Q: The target is a type II toxin-antitoxin system antitoxin SocA domain-containing protein from Bacteroidales.

Target sequence: MEVDKIEAFDYMLHLFEEWRDNHETIKGKPFPKLTAMKLLFLAAAPKKDGGDDLLDIFDNFYAMPYGPVESDVYNAMCEDKLPSFSVKYRSIEPREGAEPYNAKRYNCKLYHRVRNAVNDLREKNEKLVLLNAFELVEITHRWSSWDRAMDFAEFMKQLSAKMSIDSIRDSSKIFDLK

Starting minibinder: MKYTMEEILERAGLDPSELDEDNKNPILLSLKKFLKRMRKVIEEGGEPTDMELDLFEDYADLSIDLVR

A: All structures and binding effects described here are predicted by computation rather than measured.

Q: Binder M51, in helix 3, rests against target M64, S71 and Y74. What does M51→F do?

A: It is predicted to destabilize the complex. F51 keeps no lasting contact with the target, so a rigid ring probably fits this spot less well than flexible methionine.

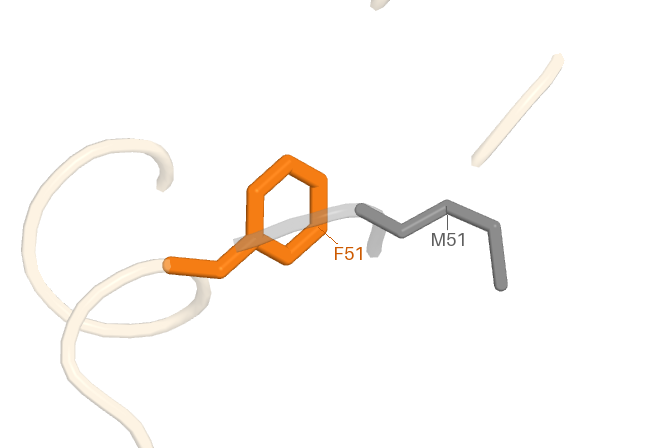
M51→F, with the old binder overlaid on the new pose, the old side chain gray and the new one orange; target residues, blue in close-ups, are too distant to appear. These views use one predicted model apiece and draw its polar contacts as dashes; the text counts only contacts that most of the models share.

Q: In helix 2, binder L31 touches target Y66 and hydrogen-bonds to it through its own backbone. What about L31→S?

A: That is expected to hurt badly. No reliable binding arrangement emerges, so new contacts are unknown. Small, polar serine may remove nonpolar support for this part of the helix.

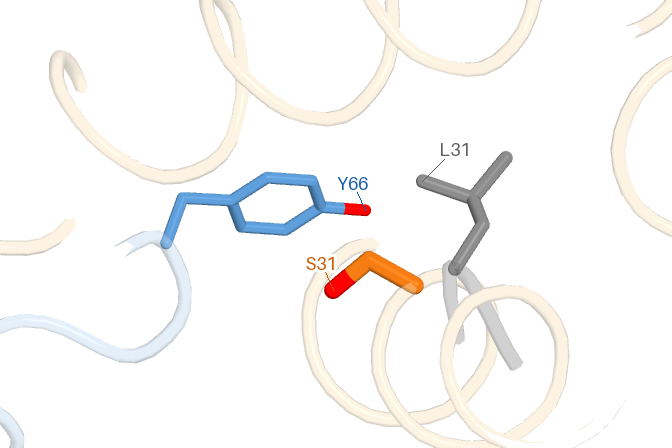
L31→S beside target Y66.

Q: Binder V41 in helix 2 touches target Q158 and L159, and the binder's loop residue P48 also meets L159. How does V41→D/P48→M fare?

A: The pair is predicted to destabilize the complex greatly, and the binder's placement becomes uncertain. A charge beside nonpolar L159 could be costly, but neither substitution can be blamed alone.

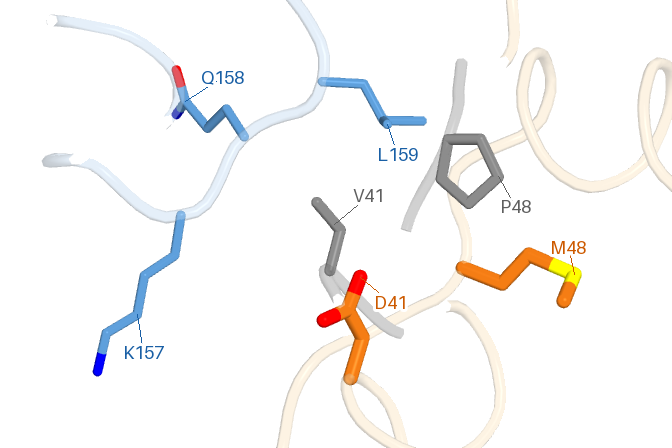
V41→D/P48→M overlaid on the earlier pose, with target K157, Q158 and L159.

Q: Binder E44, in helix 2, lies against target K157. What follows from E44→N?

A: It is expected to hurt. N44 loses that contact and the binder shifts, bringing its K32, R39 and E57 to target P65, H141 and A133, respectively. The shorter, neutral side chain may lack the reach and charge that suit a lysine neighbor.

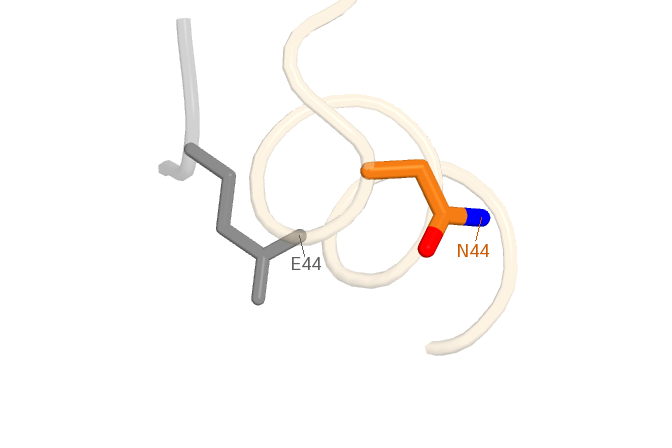
E44→N, with the old binder overlaid on the new pose and no target residue near enough to draw.

Q: And V41→A/D54→E? Binder V41 meets target Q158 and L159, while D54 in helix 3 only grazes target Y74.

A: Together they are predicted to destabilize the complex. Without a dependable pose, contacts cannot explain the result, and the two effects cannot be separated.

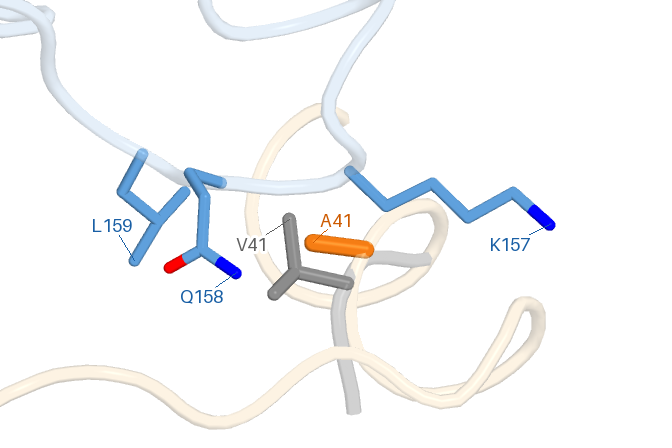
V41→A with target K157, Q158 and L159.

Q: Binder D61, in helix 3, sits against target R90. What happens with D61→K?

A: This is predicted to stabilize the complex, and it replaces the start as the best design so far. K61 touches target Y89 and the pose shifts. Binder F34 reaches target L159, while binder R37 and E52 hydrogen-bond to the backbones of target M150 and S160. The benefit may come from this resettling more than from the charge itself.

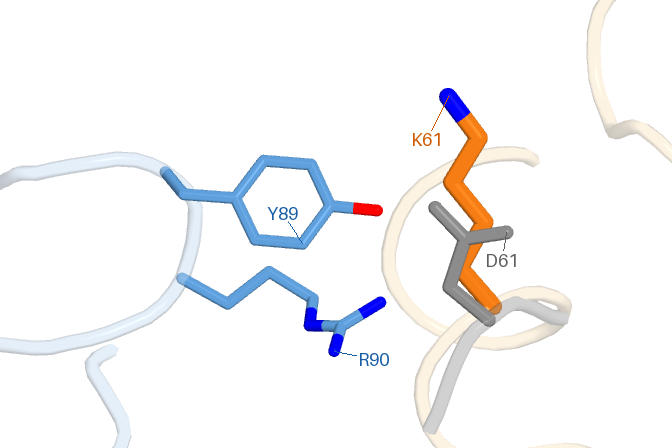
D61→K with target Y89 and R90.

Q: With K61 in place, binder Y59 in helix 3 touches target L34, Y66 and F134 and hydrogen-bonds to the Y66 backbone. What does Y59→L do?

A: The substitution is expected to hurt. L59 touches only Y66, binder S30 and L31 lose their backbone hydrogen bonds to that residue, and binder R37 no longer rests against target M150. Tyrosine's broad ring and hydroxyl probably span this patch in a way leucine cannot.

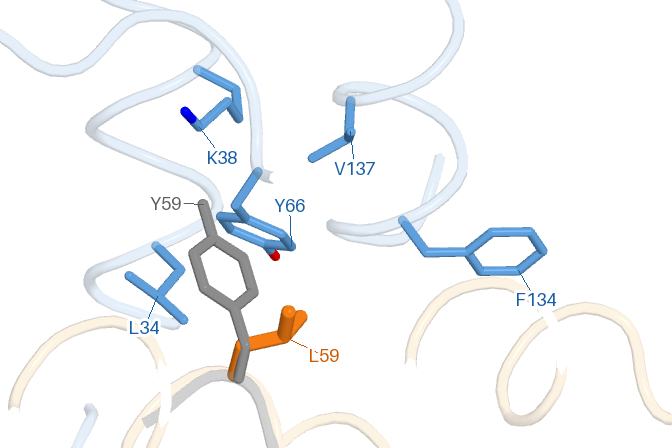
Y59→L among target L34, Y66, F134 and V137.

Q: Next door, binder D58 forms a salt bridge with target K33, touches L34 and hydrogen-bonds to Y74. How about D58→L?

A: It is predicted to destabilize the complex severely. L58 has no persistent target contact, and the binder adopts a different pose. Leucine can make neither polar interaction, which suggests that they help position helix 3.

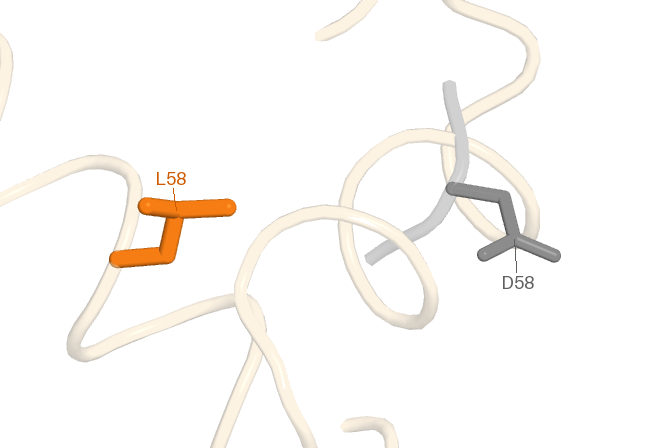
D58→L, with the old binder overlaid on the new pose and no target residue within drawing distance.

Q: Binder L31 now meets target Y66 only through its backbone hydrogen bond. What comes of L31→K?

A: Lysine is expected to hurt. K31 loses steady contact, and hydrogen bonds from binder S30 and D58 to target Y66 and Y74 disappear. Binder R37 rearranges and E52 gains a backbone bond to Y66, apparently without compensating. Since serine also fares poorly, leucine's nonpolar bulk may help seat helix 2.

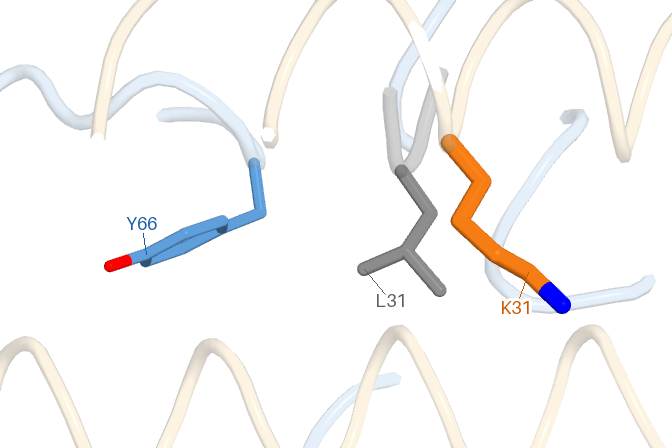
L31→K beside target Y66.

Q: Binder L55, in helix 3, nestles among target M64, V69 and Y74. What is the effect of L55→R?

A: It is expected to hurt a great deal. R55 reaches the same residues, but binder S30 and L31 lose their bonds to target Y66, and binder D58 leaves target L34. A long, charged side chain is probably hard to accommodate in this largely nonpolar patch.

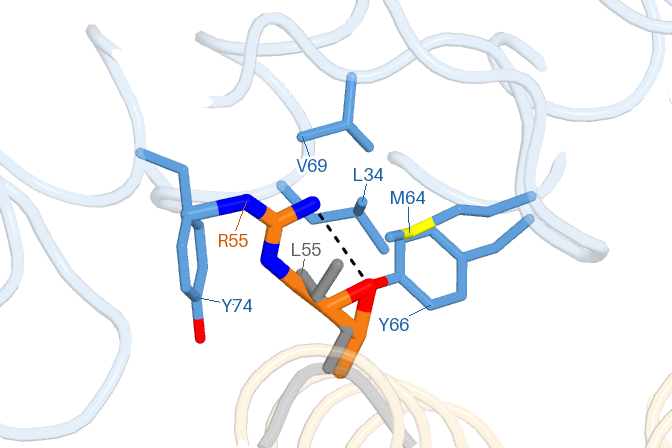
L55→R among target L34, M64, Y66, V69 and Y74.

Q: Farther along helix 3, binder L62 contacts target L34 and F134. What about L62→D?

A: This is predicted to stabilize the complex greatly, so D62 joins K61 in the best design so far. D62 forms a salt bridge with target R90. Binder S30 and F34 gain target F134 and H141, and the backbone of binder E52 bonds to target Y66. Meanwhile, the S30 and L31 bonds to Y66 disappear, and F34 leaves target L159. A negative charge near R90 likely suits this region better than leucine.

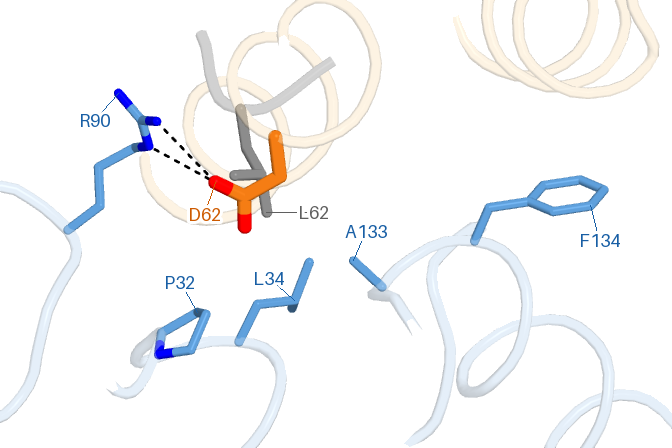
L62→D with target L34, R90, A133 and F134.

Q: Binder F34 in helix 2 now touches target P65, Y66 and H141, while the binder's loop residue P48 has no regular partner. How does F34→I/P48→I do?

A: The pair is expected to help, and both are carried forward. I34 keeps P65 and Y66 but gives up H141, and I48 reaches target L159, which binder V41 leaves. Binder R37 gains contact with target M150 and L159 and a salt bridge to E154. A better fit around L159 is plausible, though neither substitution can take the credit alone.

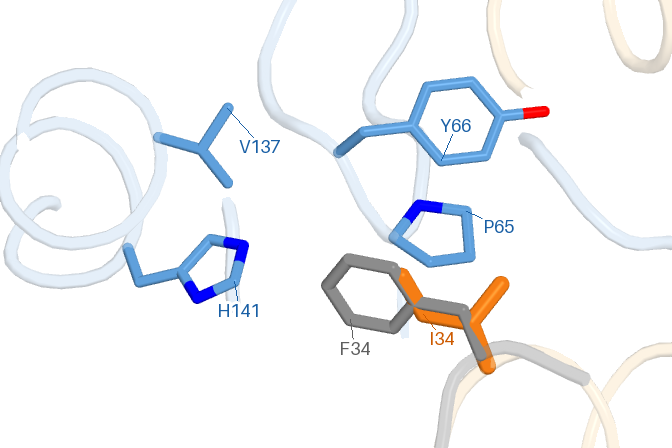
F34→I with target P65, Y66, V137 and H141.

Q: Binder L14, in a loop, has no stable target contact, and M38 in helix 2 touches target L159. What does L14→V/M38→F change?

A: Predicted stability stays about the same, so neither is kept. V14 remains unengaged, while F38 holds L159 and adds target Y66. Binder V41 regains L159, but binder Y59 loses target A133, so gains and losses may cancel.

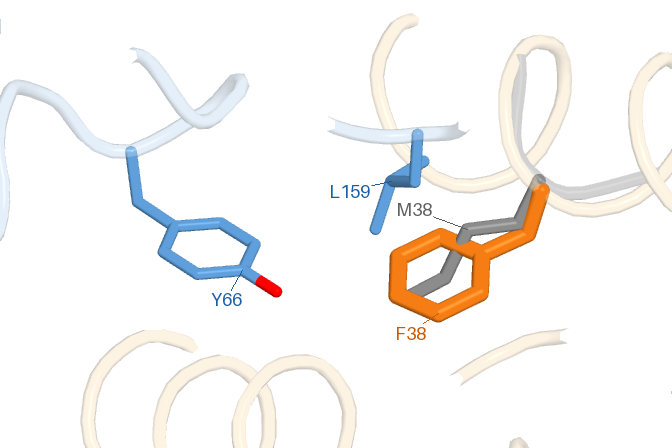
M38→F with target Y66 and L159.

Q: Binder D62 pairs with target R90. What if it is lengthened by D62→E?

A: That is expected neither to help nor to hurt, and D62 stays. E62 trades the salt bridge for contact with target A133 and a hydrogen bond to its backbone. Binder D54 now pairs with R90, so another acid may be able to fill that role.

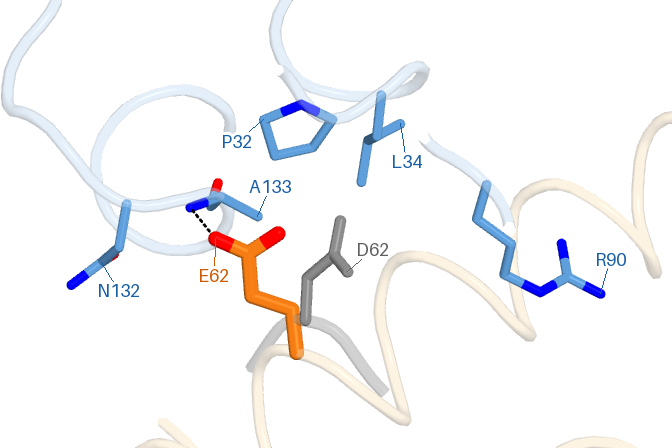
D62→E with target R90, N132 and A133.

Q: And M38→F/L53→I? Binder M38 touches target L159, and L53 in helix 3 just brushes target Y66.

A: Little change in stability is predicted, and the pair is not adopted. F38 again meets Y66 and L159, while I53 stays marginal. Binder V41 gains L159 as I48 loses it, suggesting that the ring mostly redistributes contacts.

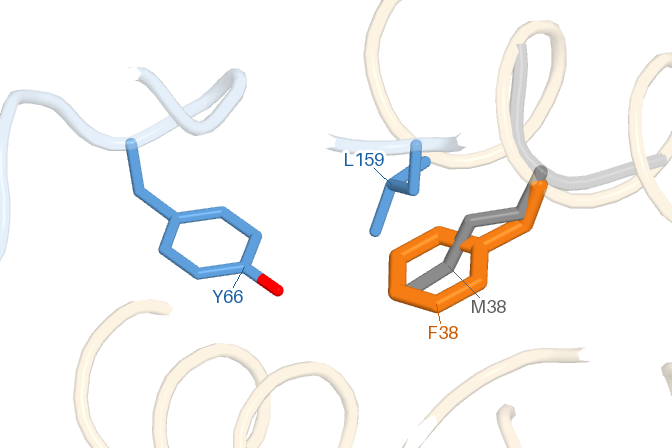
M38→F, from the M38→F/L53→I variant, with target Y66 and L159.

Q: Binder V41 currently lies against target K157 and Q158. How does V41→I compare?

A: It is expected to be roughly neutral, so valine remains. I41 keeps both neighbors and adds target L159, while binder R37 stops resting against target M150. There seems to be room for the extra carbon but no net reward.

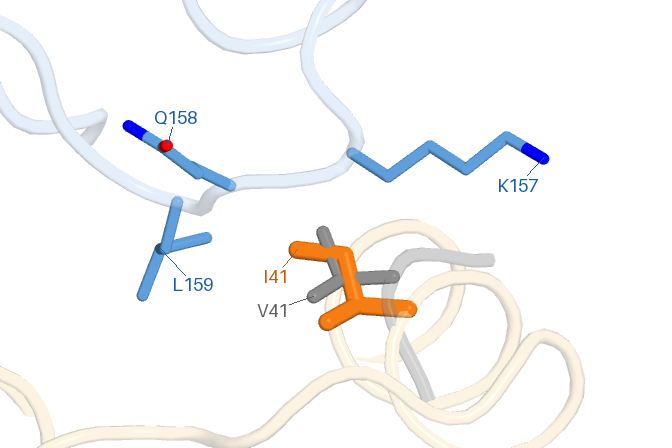
V41→I with target K157, Q158 and L159.

Q: Binder K40, in helix 2, makes a salt bridge with target E154. What does K40→Y do?

A: The complex is predicted to be about as stable, and K40 is retained. Y40 lies against E154, so ring contact may replace a salt bridge of modest value.

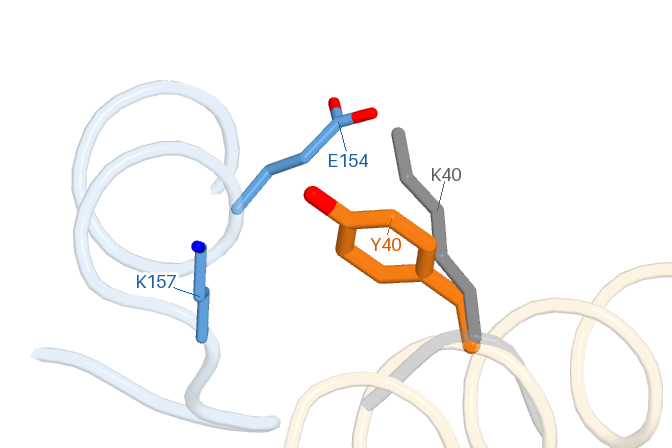
K40→Y with target E154 and K157.

Q: Binder R37, also in helix 2, touches target M150 and L159, bonds to the M150 backbone and pairs with E154. What about R37→Y?

A: No clear change in binding is expected, so arginine stays. Y37 touches target P65, M150, E154, Q158 and L159 and hydrogen-bonds to the E154 and Q158 backbones. This broader contact may offset losing the salt bridges from both binder R37 and K40.

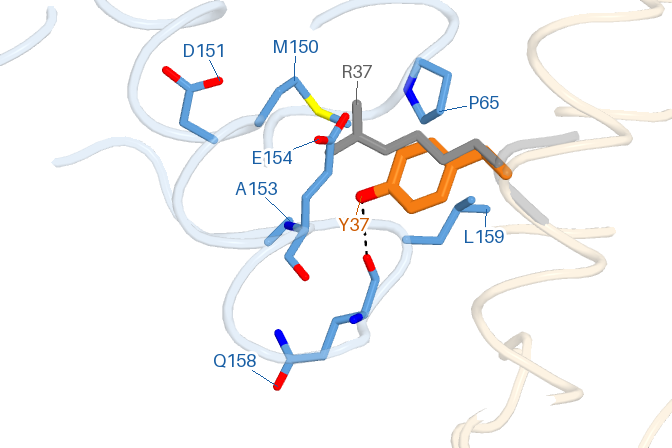
R37→Y among target P65, M150, E154, Q158 and L159.

Q: Which design ranks best overall?

A: The one carrying F34→I/P48→I/D61→K/L62→D. It is predicted to form a far more stable complex than the start, and its interface is modelled with confidence.

Its sequence: MKYTMEEILERAGLDPSELDEDNKNPILLSLKKILKRMRKVIEEGGEITDMELDLFEDYAKDSIDLVR

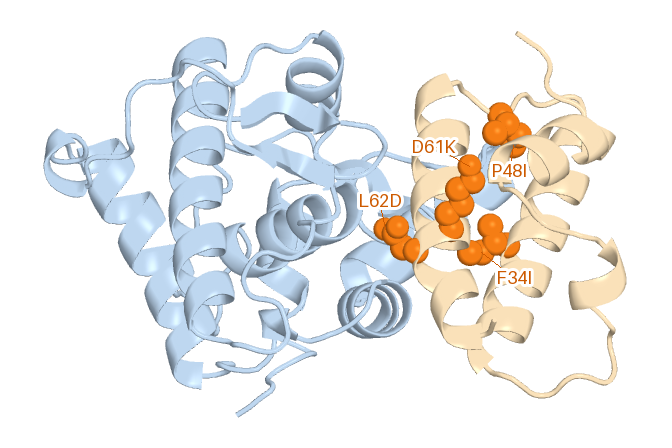
The whole final complex, with the target pale blue, the binder pale orange and side chains that differ from the start as orange spheres.

Q: What does this target want from a binder?

A: The predictions favor a largely nonpolar center on helix 3: flexible M51 and aliphatic L55 against target M64 and Y74, and aromatic Y59 across target L34, Y66 and F134. Beside it they favor acids, with binder D58 facing target K33 and aspartate or glutamate at 62 near target R90. Lysine is preferred to aspartate at binder 61, though that comparison predates D62, and K61 ends up close to the like charge of R90.

On helix 2 and the following loop, they favor leucine at 31, glutamate at 44 beside target K157, and isoleucines at 34 and 48, judged as a pair, against target P65, Y66 and L159. Binder positions 37, 38, 40 and 41 accept the bulky replacements tried without clear gain.

The predictions argue against a ring at binder 51, arginine at 55, leucine at 58 or 59, serine or lysine at 31, and asparagine at 44. Alanine or aspartate at 41 is also suspect, although each appears only alongside another substitution.